Fitting an antibody to the terminase N-terminal domain of Nostoc

How should an antibody cover a largely helical surface where aromatic and aliphatic side chains lie among lysines, acids and threonines? Burying nonpolar groups is generally favorable, but polar groups stripped of water need new partners. The target posing this problem was a terminase ATPase subunit N-terminal domain-containing protein from Nostoc, possibly just one domain of it.

Target sequence: MKCPNCEATKISKNGHRRGKQSYICRHCGRQFLESYNTLGYRDSIKKYCLELYFKGMSFRAIERAIGVNHNTVINWVKQTTDYY

Starting antibody Fv: VH: QVQLVQSGAEVKKPGASVKVSCKASGYTFTSALLSWVRQAPGQGIEWMGWIRPYYDITNYAQKVQGRVTMTTDRSTSTAYMDLRSLRSDDTAVYYCAREKDEIDDDSVFNSGMDVWGQGTTVTVSS VL: DVVMTQSPLSLPVTLGQPASISCRSSQSLQYDEDNTLLNWFQQRPGQSPRRLIYKASNRASGVPDRFSGSGSGTDFTLKISRVEAEDVGFYYCMQSLGGTRTFGGGTKVEIK

This is the structural model for those sequences.
Amino acid sequence: MKCPNCEATKISKNGHRRGKQSYICRHCGRQFLESYNTLGYRDSIKKYCLELYFKGMSFRAIERAIGVNHNTVINWVKQTTDYY
Amino acid sequence: QVQLVQSGAEVKKPGASVKVSCKASGYTFTSALLSWVRQAPGQGIEWMGWIRPYYDITNYAQKVQGRVTMTTDRSTSTAYMDLRSLRSDDTAVYYCAREKDEIDDDSVFNSGMDVWGQGTTVTVSS
Amino acid sequence: DVVMTQSPLSLPVTLGQPASISCRSSQSLQYDEDNTLLNWFQQRPGQSPRRLIYKASNRASGVPDRFSGSGSGTDFTLKISRVEAEDVGFYYCMQSLGGTRTFGGGTKVEIK
């Protein structure tokens, strides 16, 4: 299972909401339900944030401009490297 | 061993294009970026741009913007630099160089060009 | 764009003596308090460049300890404590802050 926001695999169960299993990403803090799917939209925003970062924009400046949590962008950058 | 092996020397006429290849081995191709630089005879080093194979993100130097295209083929771990509308002052040795990011918890920053290709001589003459 | 200026352009040295090369940038290369994104490269005659120093003062793997880098902000120095015959060639600084790369004009080190 991957976080729908940052694609990290460090996922914990986070109780139930309206009868569905809730999860929390231990990397970016996103909470989500078991039937969540935003992959297409995420790929477009992920690529854009990566372009901004590698062209010199800080993680926090990207958060202010785009609205994506800076820890999410940090994890996306790490996925493009040998970090793991 | 990390290696970058470039294509052979090229002789071109003004107005032509050249496509130089850089085959990478010994590391995960998508985990770093590749810069292209050039060095004219008896001159210093000029950065041309970089490509990150992850999503094919590019950034080109202003001097060559509009004449250069950098691409990758992930199936062969090969990067390409295509320079169009060649002029005599494009005569140079062209290098690819790997750049890795250094990472700690909150910081990601570049540590420079740690591995270099052997160079490709491109000669543009009438 | 960031401009990188090296001096001297040519540096004749005596074997076994120290050498010092200066590099200045048109703007600060500080990424954060601990990391300054200035690199040094050596290019021996007929060879590809190789990295000597990264983050202003960190010696790359396999680089002899007679090479050292120092400086912060906009002013940087590469030192060779005792020049050896194999140190002949060109030396370049390069900034890697942000999205672009800029090399200094180079310094030719030669034995006199």
């Amino acid at each position: 299972m991957k976080c729908p926001n940052c694609e990290a695999t460090k996922i914990s169960k986070n109780g139930h909401r309206r009868g569905k299993q809730s999860y929390i990403c231990r990397h970016c803090g996103r909470q989500f339900l078991e039937s969540y799917n935003t992959l297409g939209y995420r790929d477009s925003i992920k690529k854009y944030c990566l372009e901004l970062y590698f062209k010199g924009m800080s993680f926090r400046a990207i958060e202010r401009a785009i609205g994506v949590n800076h820890n999410t962008v940090i994890n996306w950058v790490k996925q493009t490297t040998d970090y793991y | 061993q990390v290696q970058l092996v470039q294509s052979g020397a090229e002789v071109k006429k003004p107005g032509a294009s050249v496509k130089v290849s850089c085959k990478a081995s010994g590391y995960t191709f998508t985990s770093a970026l590749l810069s292209w630089v050039r060095q004219a005879p008896g001159q210093g080093i000029e950065w041309m741009g970089w490509i990150r194979p992850y999503y094919d993100i590019t950034n080109y130097a202003q001097k060559v913007q509009g004449r250069v295209t950098m691409t990758t083929d992930r199936s062969t771990s090969t990067a390409y630099m295509d320079l169009r509308s060649l002029r005599s002052d494009d005569t140079a040795v062209y290098y690819c160089a790997r750049e890795k990011d250094e990472i700690d918890d909150d910081s990601v920053f570049n540590s420079g060009m740690d591995v270099w290709g052997q160079g490709t001589t491109v000669t543009v003459s009438s | 764009d960031v401009v990188m200026t090296q001096s001297p352009l040519s540096l004749p040295v005596t074997l076994g003596q120290p050498a010092s090369i200066s590099c200045r940038s048109s703007q600060s290369l500080q990424y954060d308090e601990d990391n300054t994104l200035l690199n040094w490269f050596q290019q021996r005659p007929g060879q590809s460049p190789r990295r000597l120093i990264y983050k202003a003062s960190n010696r790359a793997s396999g680089v002899p300890d007679r090479f050292s880098g120092s400086g912060s902000g906009t002013d940087f120095t590469l030192k060779i404590s005792r020049v050896e015959a194999e140190d002949v060639g060109f030396y370049y600084c390069m900034q890697s802050l942000g999205g672009t790369r800029t090399f200094g004009g180079g310094t030719k080190v030669e034995i006199k």

All structures and binding effects described here were inferred by computation, not observed in experiments. Antibody residues carry H: for the heavy chain or L: for the light chain, and target residues have no prefix. Numbering is sequential along each chain, and the starting design served as the first lead.

1. The substitution H:R52→S shortened a CDR-H2 arginine that rested against the target's F54. It was predicted to diminish binding and was dropped. The variant could not be placed reliably on the target, but serine was probably too short to cover the F54 ring.

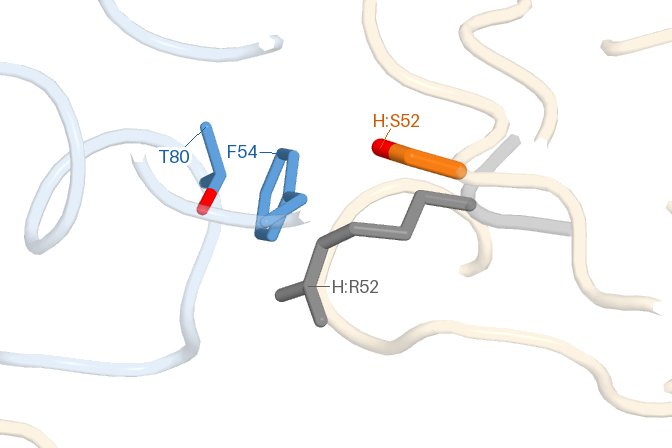
H:R52→S near F54 and T80, with the old side chain gray, the new one orange and target residues blue. The close-ups each come from a single predicted structure, whose polar contacts are dashed; the description keeps to bonds found in a majority of the models.

2. H:Y55→L replaced a CDR-H2 tyrosine lying against K46, K47 and L50. The calculation strongly disfavored it, and the lead stood. No dependable pose emerged. A broad ring may cover the hydrocarbon stems of lysines better than a branched leucine can.

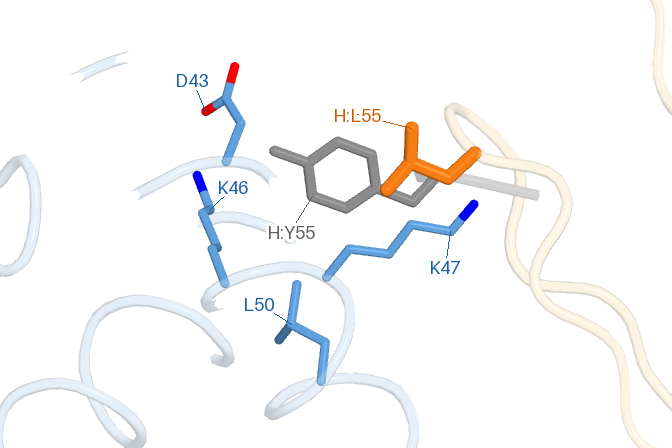
H:Y55→L overlaid on the lead's pose, beside D43, K46, K47 and L50.

3. H:Y54→G removed the neighboring tyrosine side chain, which hydrogen-bonded to K46 and touched L50 and T80. The modelled interaction got much weaker, so the tyrosine stayed. The new geometry was uncertain, but glycine presumably gave up those contacts and may also have loosened the loop.

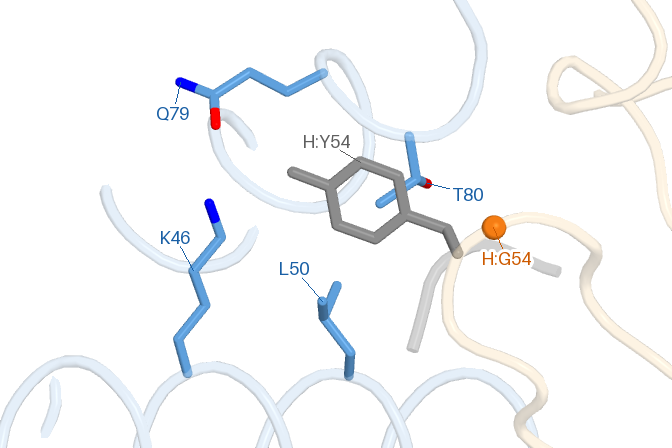
H:Y54→G with K46, L50, Q79 and T80.

4. This variant combined H:Y54→G and H:Y55→F, at the tyrosines around K46 and L50, with H:I103→Q and L:G98→E. H:I103 in CDR-H3 contacted K78, T81 and Y83, while L:G98 in CDR-L3 grazed F54, K55 and G56. The set was predicted to diminish binding sharply and was discarded. It gave no trustworthy pose. H:Y54→G had been costly alone and could have explained the loss, leaving the other substitutions unjudged.

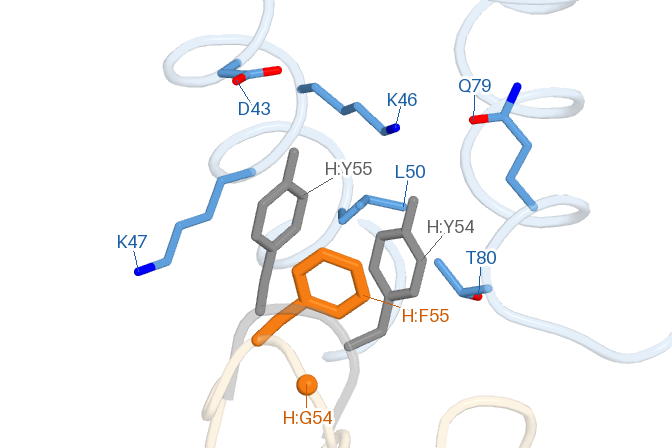
H:Y55→F and H:Y54→G superimposed on the lead's pose, near K46, K47, L50 and T80.

5. H:R52→I and H:Y55→K altered the residues touching F54 and the K46, K47 and L50 patch, respectively. With them came H:I103→T, beside K78, T81 and Y83, and the peripheral L:G98→S. The combination was heavily disfavored and went no further. Its contacts were unresolved. Placing a lysine beside target lysines was one plausible cost, though it was not tested separately.

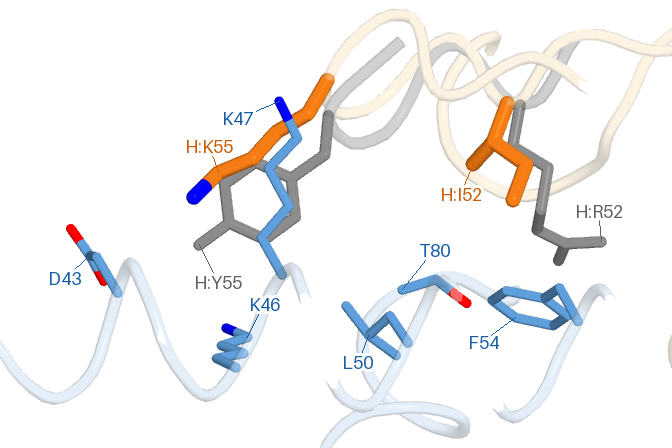
H:R52→I and H:Y55→K laid onto the lead's pose, near K46, K47, L50 and F54.

6. H:W50→F put a smaller aromatic group at a CDR-H2 position contacting F54 and K55. The modelled interaction weakened, and tryptophan was retained. Without a reliable structure, the likely explanation was that phenylalanine could not span both neighbors as the larger indole did.

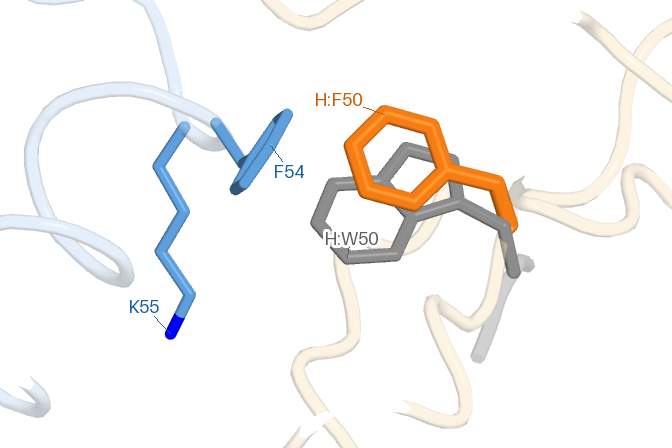
H:W50→F beside F54 and K55.

7. H:S31→Y changed a CDR-H1 serine that touched T81 and hydrogen-bonded to D82, and H:R52→D changed the arginine on F54. They were joined by H:D106→K and L:Y31→V, where the old residues brushed F59 and I74, and Y53, respectively. The calculation disfavored this variant, leaving the lead unchanged. Its placement was unclear. A carboxylate beside F54 may have been unwelcome, but any of the substitutions could have contributed.

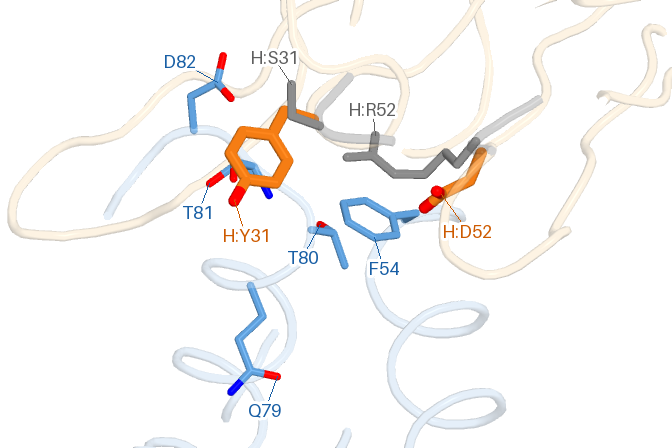
H:R52→D and H:S31→Y overlaid on the lead's pose, near F54, T80, T81 and D82.

8. H:T28→R lengthened a CDR-H1 residue that only just reached D82. Predicted binding was essentially unchanged, and threonine was kept. The arginine formed a salt bridge with D82 and a hydrogen bond to the T81 backbone. Such bonds at an interface's edge may only repay the cost of displacing water and immobilizing a flexible side chain.

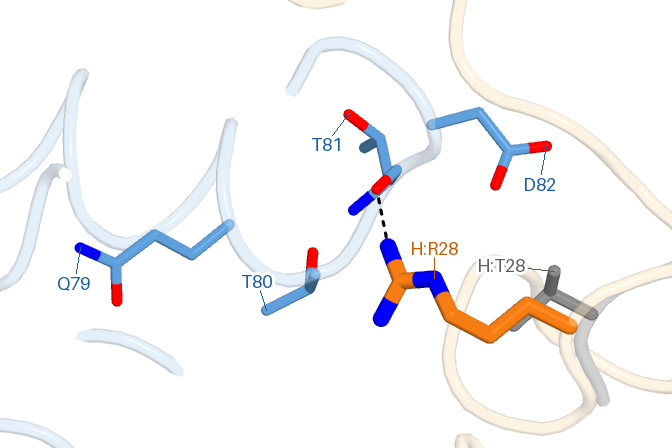
H:T28→R with Q79, T80, T81 and D82.

9. H:W50→Y replaced the indole on F54 and K55, and H:K100→L replaced a CDR-H3 lysine salt-bridged to D82. The variant also carried H:T30→G and H:D104→A, at residues that skimmed T80 and K78, respectively. The modelled interaction became far weaker, and none was adopted. No clear pose was found. Losing the indole or the salt bridge could have mattered, but their effects were not separable.

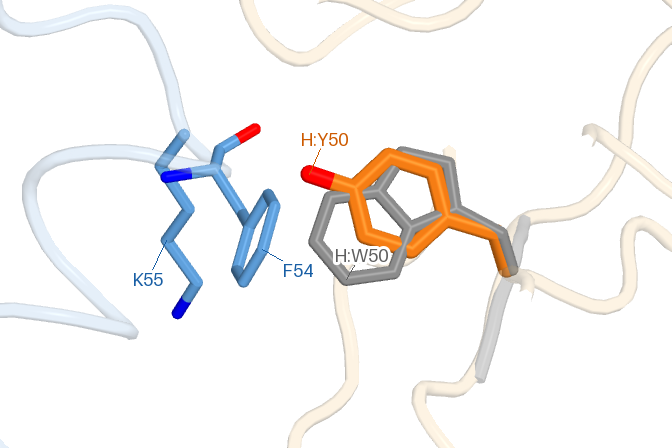
H:W50→Y superimposed on the lead's pose, beside F54 and K55.

10. H:Y54→E exchanged the tyrosine contacting K46, L50 and T80 for an acid. It was strongly disfavored and set aside. The contacts could not be assigned. Although glutamate could in principle pair with K46, this result and the glycine variant both suggested that the ring's bulk mattered.

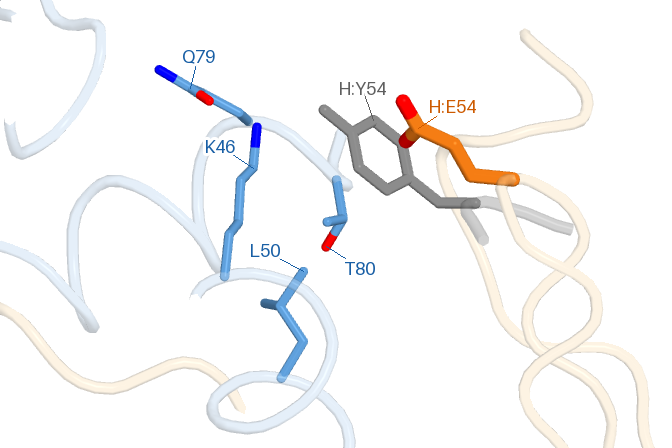
H:Y54→E laid onto the lead's pose, with K46, L50, Q79 and T80.

11. H:R52→F put an aromatic ring in place of the arginine resting on F54. It was predicted to boost binding greatly, and this variant became the current lead. The phenylalanine contacted T80 and T81 as well as F54. Elsewhere, H:L33 met F54 and H:Y55 gained packing and a hydrogen bond with D43, while H:S31 lost its hydrogen bond to D82 and H:I103 its contact with T81. The ring probably filled this partly nonpolar space without the cost of burying a charge.

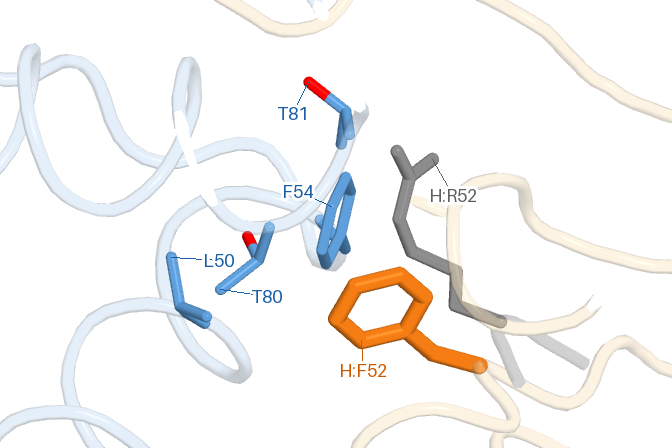
H:R52→F among L50, F54, T80 and T81.

12. H:F52→T traded that ring, with its contacts to F54, T80 and T81, for a small polar side chain. The modelled interaction got much weaker, so phenylalanine was carried forward. The pose was uncertain, but threonine, like serine earlier, probably left the space underfilled.

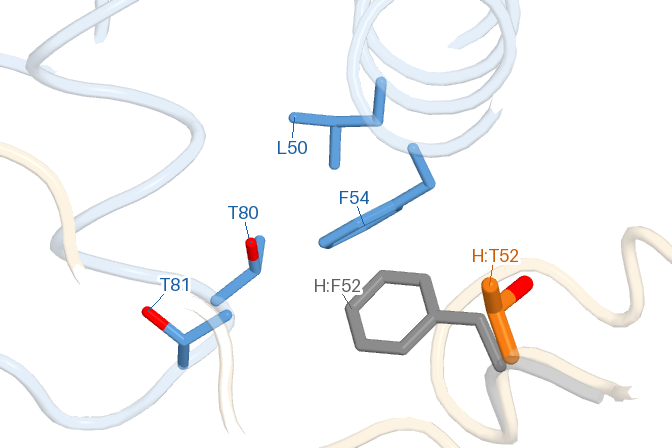
H:F52→T overlaid on the lead's pose, with L50, F54, T80 and T81.

13. H:Y55→P replaced the tyrosine along D43, K46, K47 and L50, and H:V108→T changed a CDR-H3 residue whose backbone hydrogen-bonded to Y53. L:G98→Q and L:G99→T added side chains to glycines in light contact around K55 and G56. The calculation strongly disfavored the group, and the current lead held. No pose could be trusted. Proline may have cost both ring contacts and loop shape, although the other substitutions could also have been responsible.

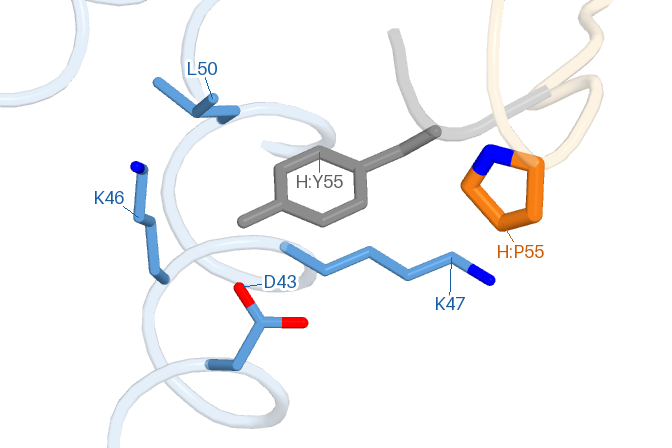
H:Y55→P superimposed on the lead's pose, near D43, K46, K47 and L50.

14. H:D101→E and H:F109→S changed CDR-H3 residues that hydrogen-bonded to Y53, the latter through its backbone. Alongside came H:S107→T and L:G98→E, where the old residues grazed F59, and K55 and G56, respectively. The modelled interaction got stronger, and all four entered the current lead. H:E101 kept the Y53 hydrogen bond and also lay against Y53, F54 and T81, while the other new residues made only glancing contacts. H:T28 and H:S31 gained contact with Y83, H:S31 left D82, and H:I103 shifted from Y83 to D82. Glutamate's extra methylene may have improved the fit, but no variant isolated its contribution.

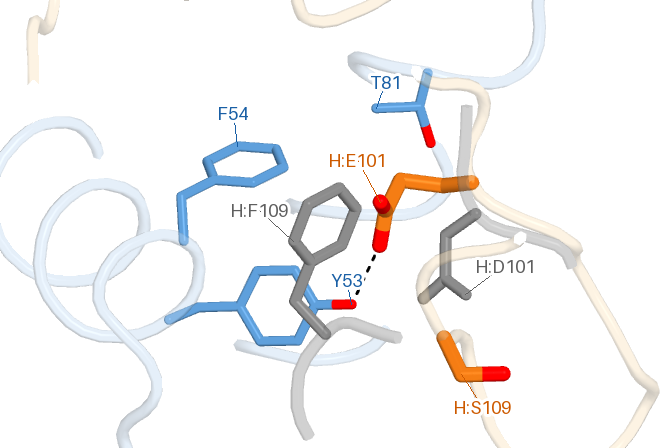
H:D101→E and H:F109→S with Y53, F54 and T81.

15. This variant made H:S31→Y beside T81 and Y83, and H:F52→H at the ring on F54, T80 and T81. It added H:I57→K, at a residue touching K47, L50 and E51, and H:V108→W, at one nestled against F59, V77 and K78. Binding was predicted to diminish greatly, and the variant was dropped. Its arrangement remained undetermined. Crowding by larger rings and added polarity at nonpolar contacts were both possible causes.

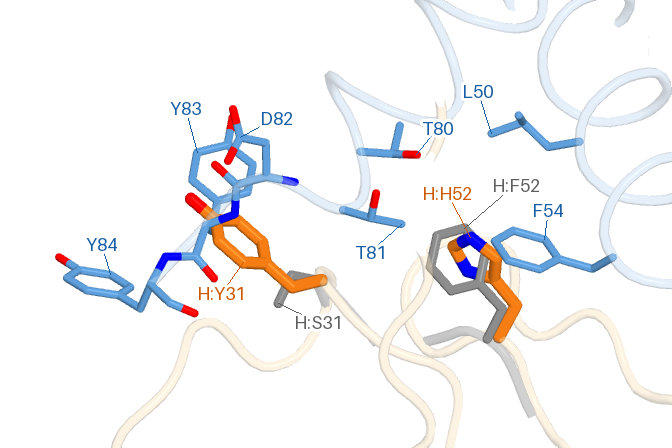
H:S31→Y and H:F52→H laid onto the lead's pose, near F54, T80, T81 and Y83.

16. H:T28→W enlarged the threonine that now touched Y83. The calculation was about neutral, so the current lead stayed. Tryptophan reached N5 and R30 as well as Y83, but H:S31 lost its packing against Y83. That trade may have cancelled out, or, as the arginine variant also suggested, this position may have contributed little.

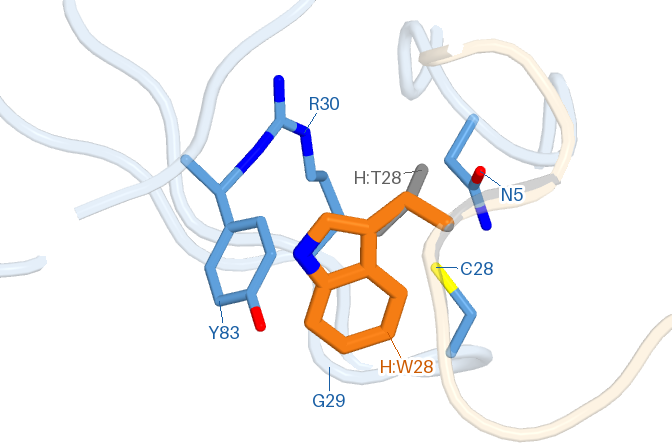
H:T28→W near N5, R30 and Y83, with the previous antibody overlaid on the new pose.

The best design overall was variant 14, which carried H:R52→F, H:D101→E, H:S107→T, H:F109→S and L:G98→E. Its predicted binding was far stronger than that of the start, and its interface was modelled with confidence.

Final antibody Fv: VH: QVQLVQSGAEVKKPGASVKVSCKASGYTFTSALLSWVRQAPGQGIEWMGWIFPYYDITNYAQKVQGRVTMTTDRSTSTAYMDLRSLRSDDTAVYYCAREKEEIDDDTVSNSGMDVWGQGTTVTVSS VL: DVVMTQSPLSLPVTLGQPASISCRSSQSLQYDEDNTLLNWFQQRPGQSPRRLIYKASNRASGVPDRFSGSGSGTDFTLKISRVEAEDVGFYYCMQSLEGTRTFGGGTKVEIK

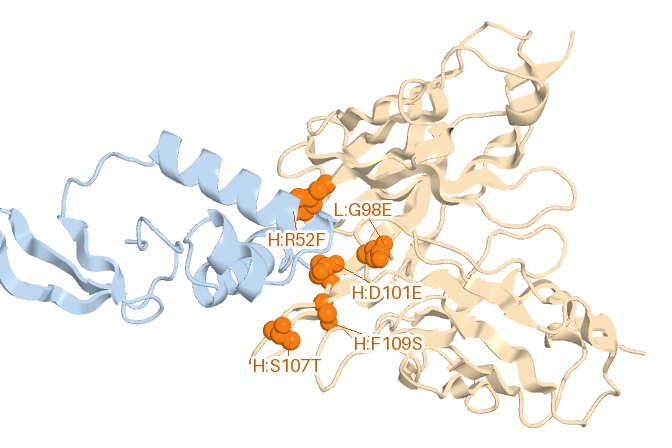
The whole final complex, with the target pale blue, the antibody pale orange and side chains that differ from the start as orange spheres.

For this target, the predictions favored an aromatic CDR-H2 covering the surface around L50 and F54. The clearest preference was for phenylalanine at H:52, spanning F54, T80 and T81. Single substitutions also supported tryptophan at H:50 against F54 and K55, tyrosine at H:54 against T80, and tyrosine at H:55 along D43, K46, K47 and L50. In CDR-H3, the favored design placed glutamate at H:101 beside Y53 and aliphatic side chains at H:103 and H:108 around K78, though these positions were only tested in combinations. The light chain made little contact beyond a backbone hydrogen bond from L:G99 to K55.

The predictions argued against shrinking the CDR-H2 rings or exchanging them for the small, aliphatic or acidic residues tried. Extra contacts at the peripheral H:28 brought no clear computed gain, so they favored fitting the central nonpolar patch over extending the rim.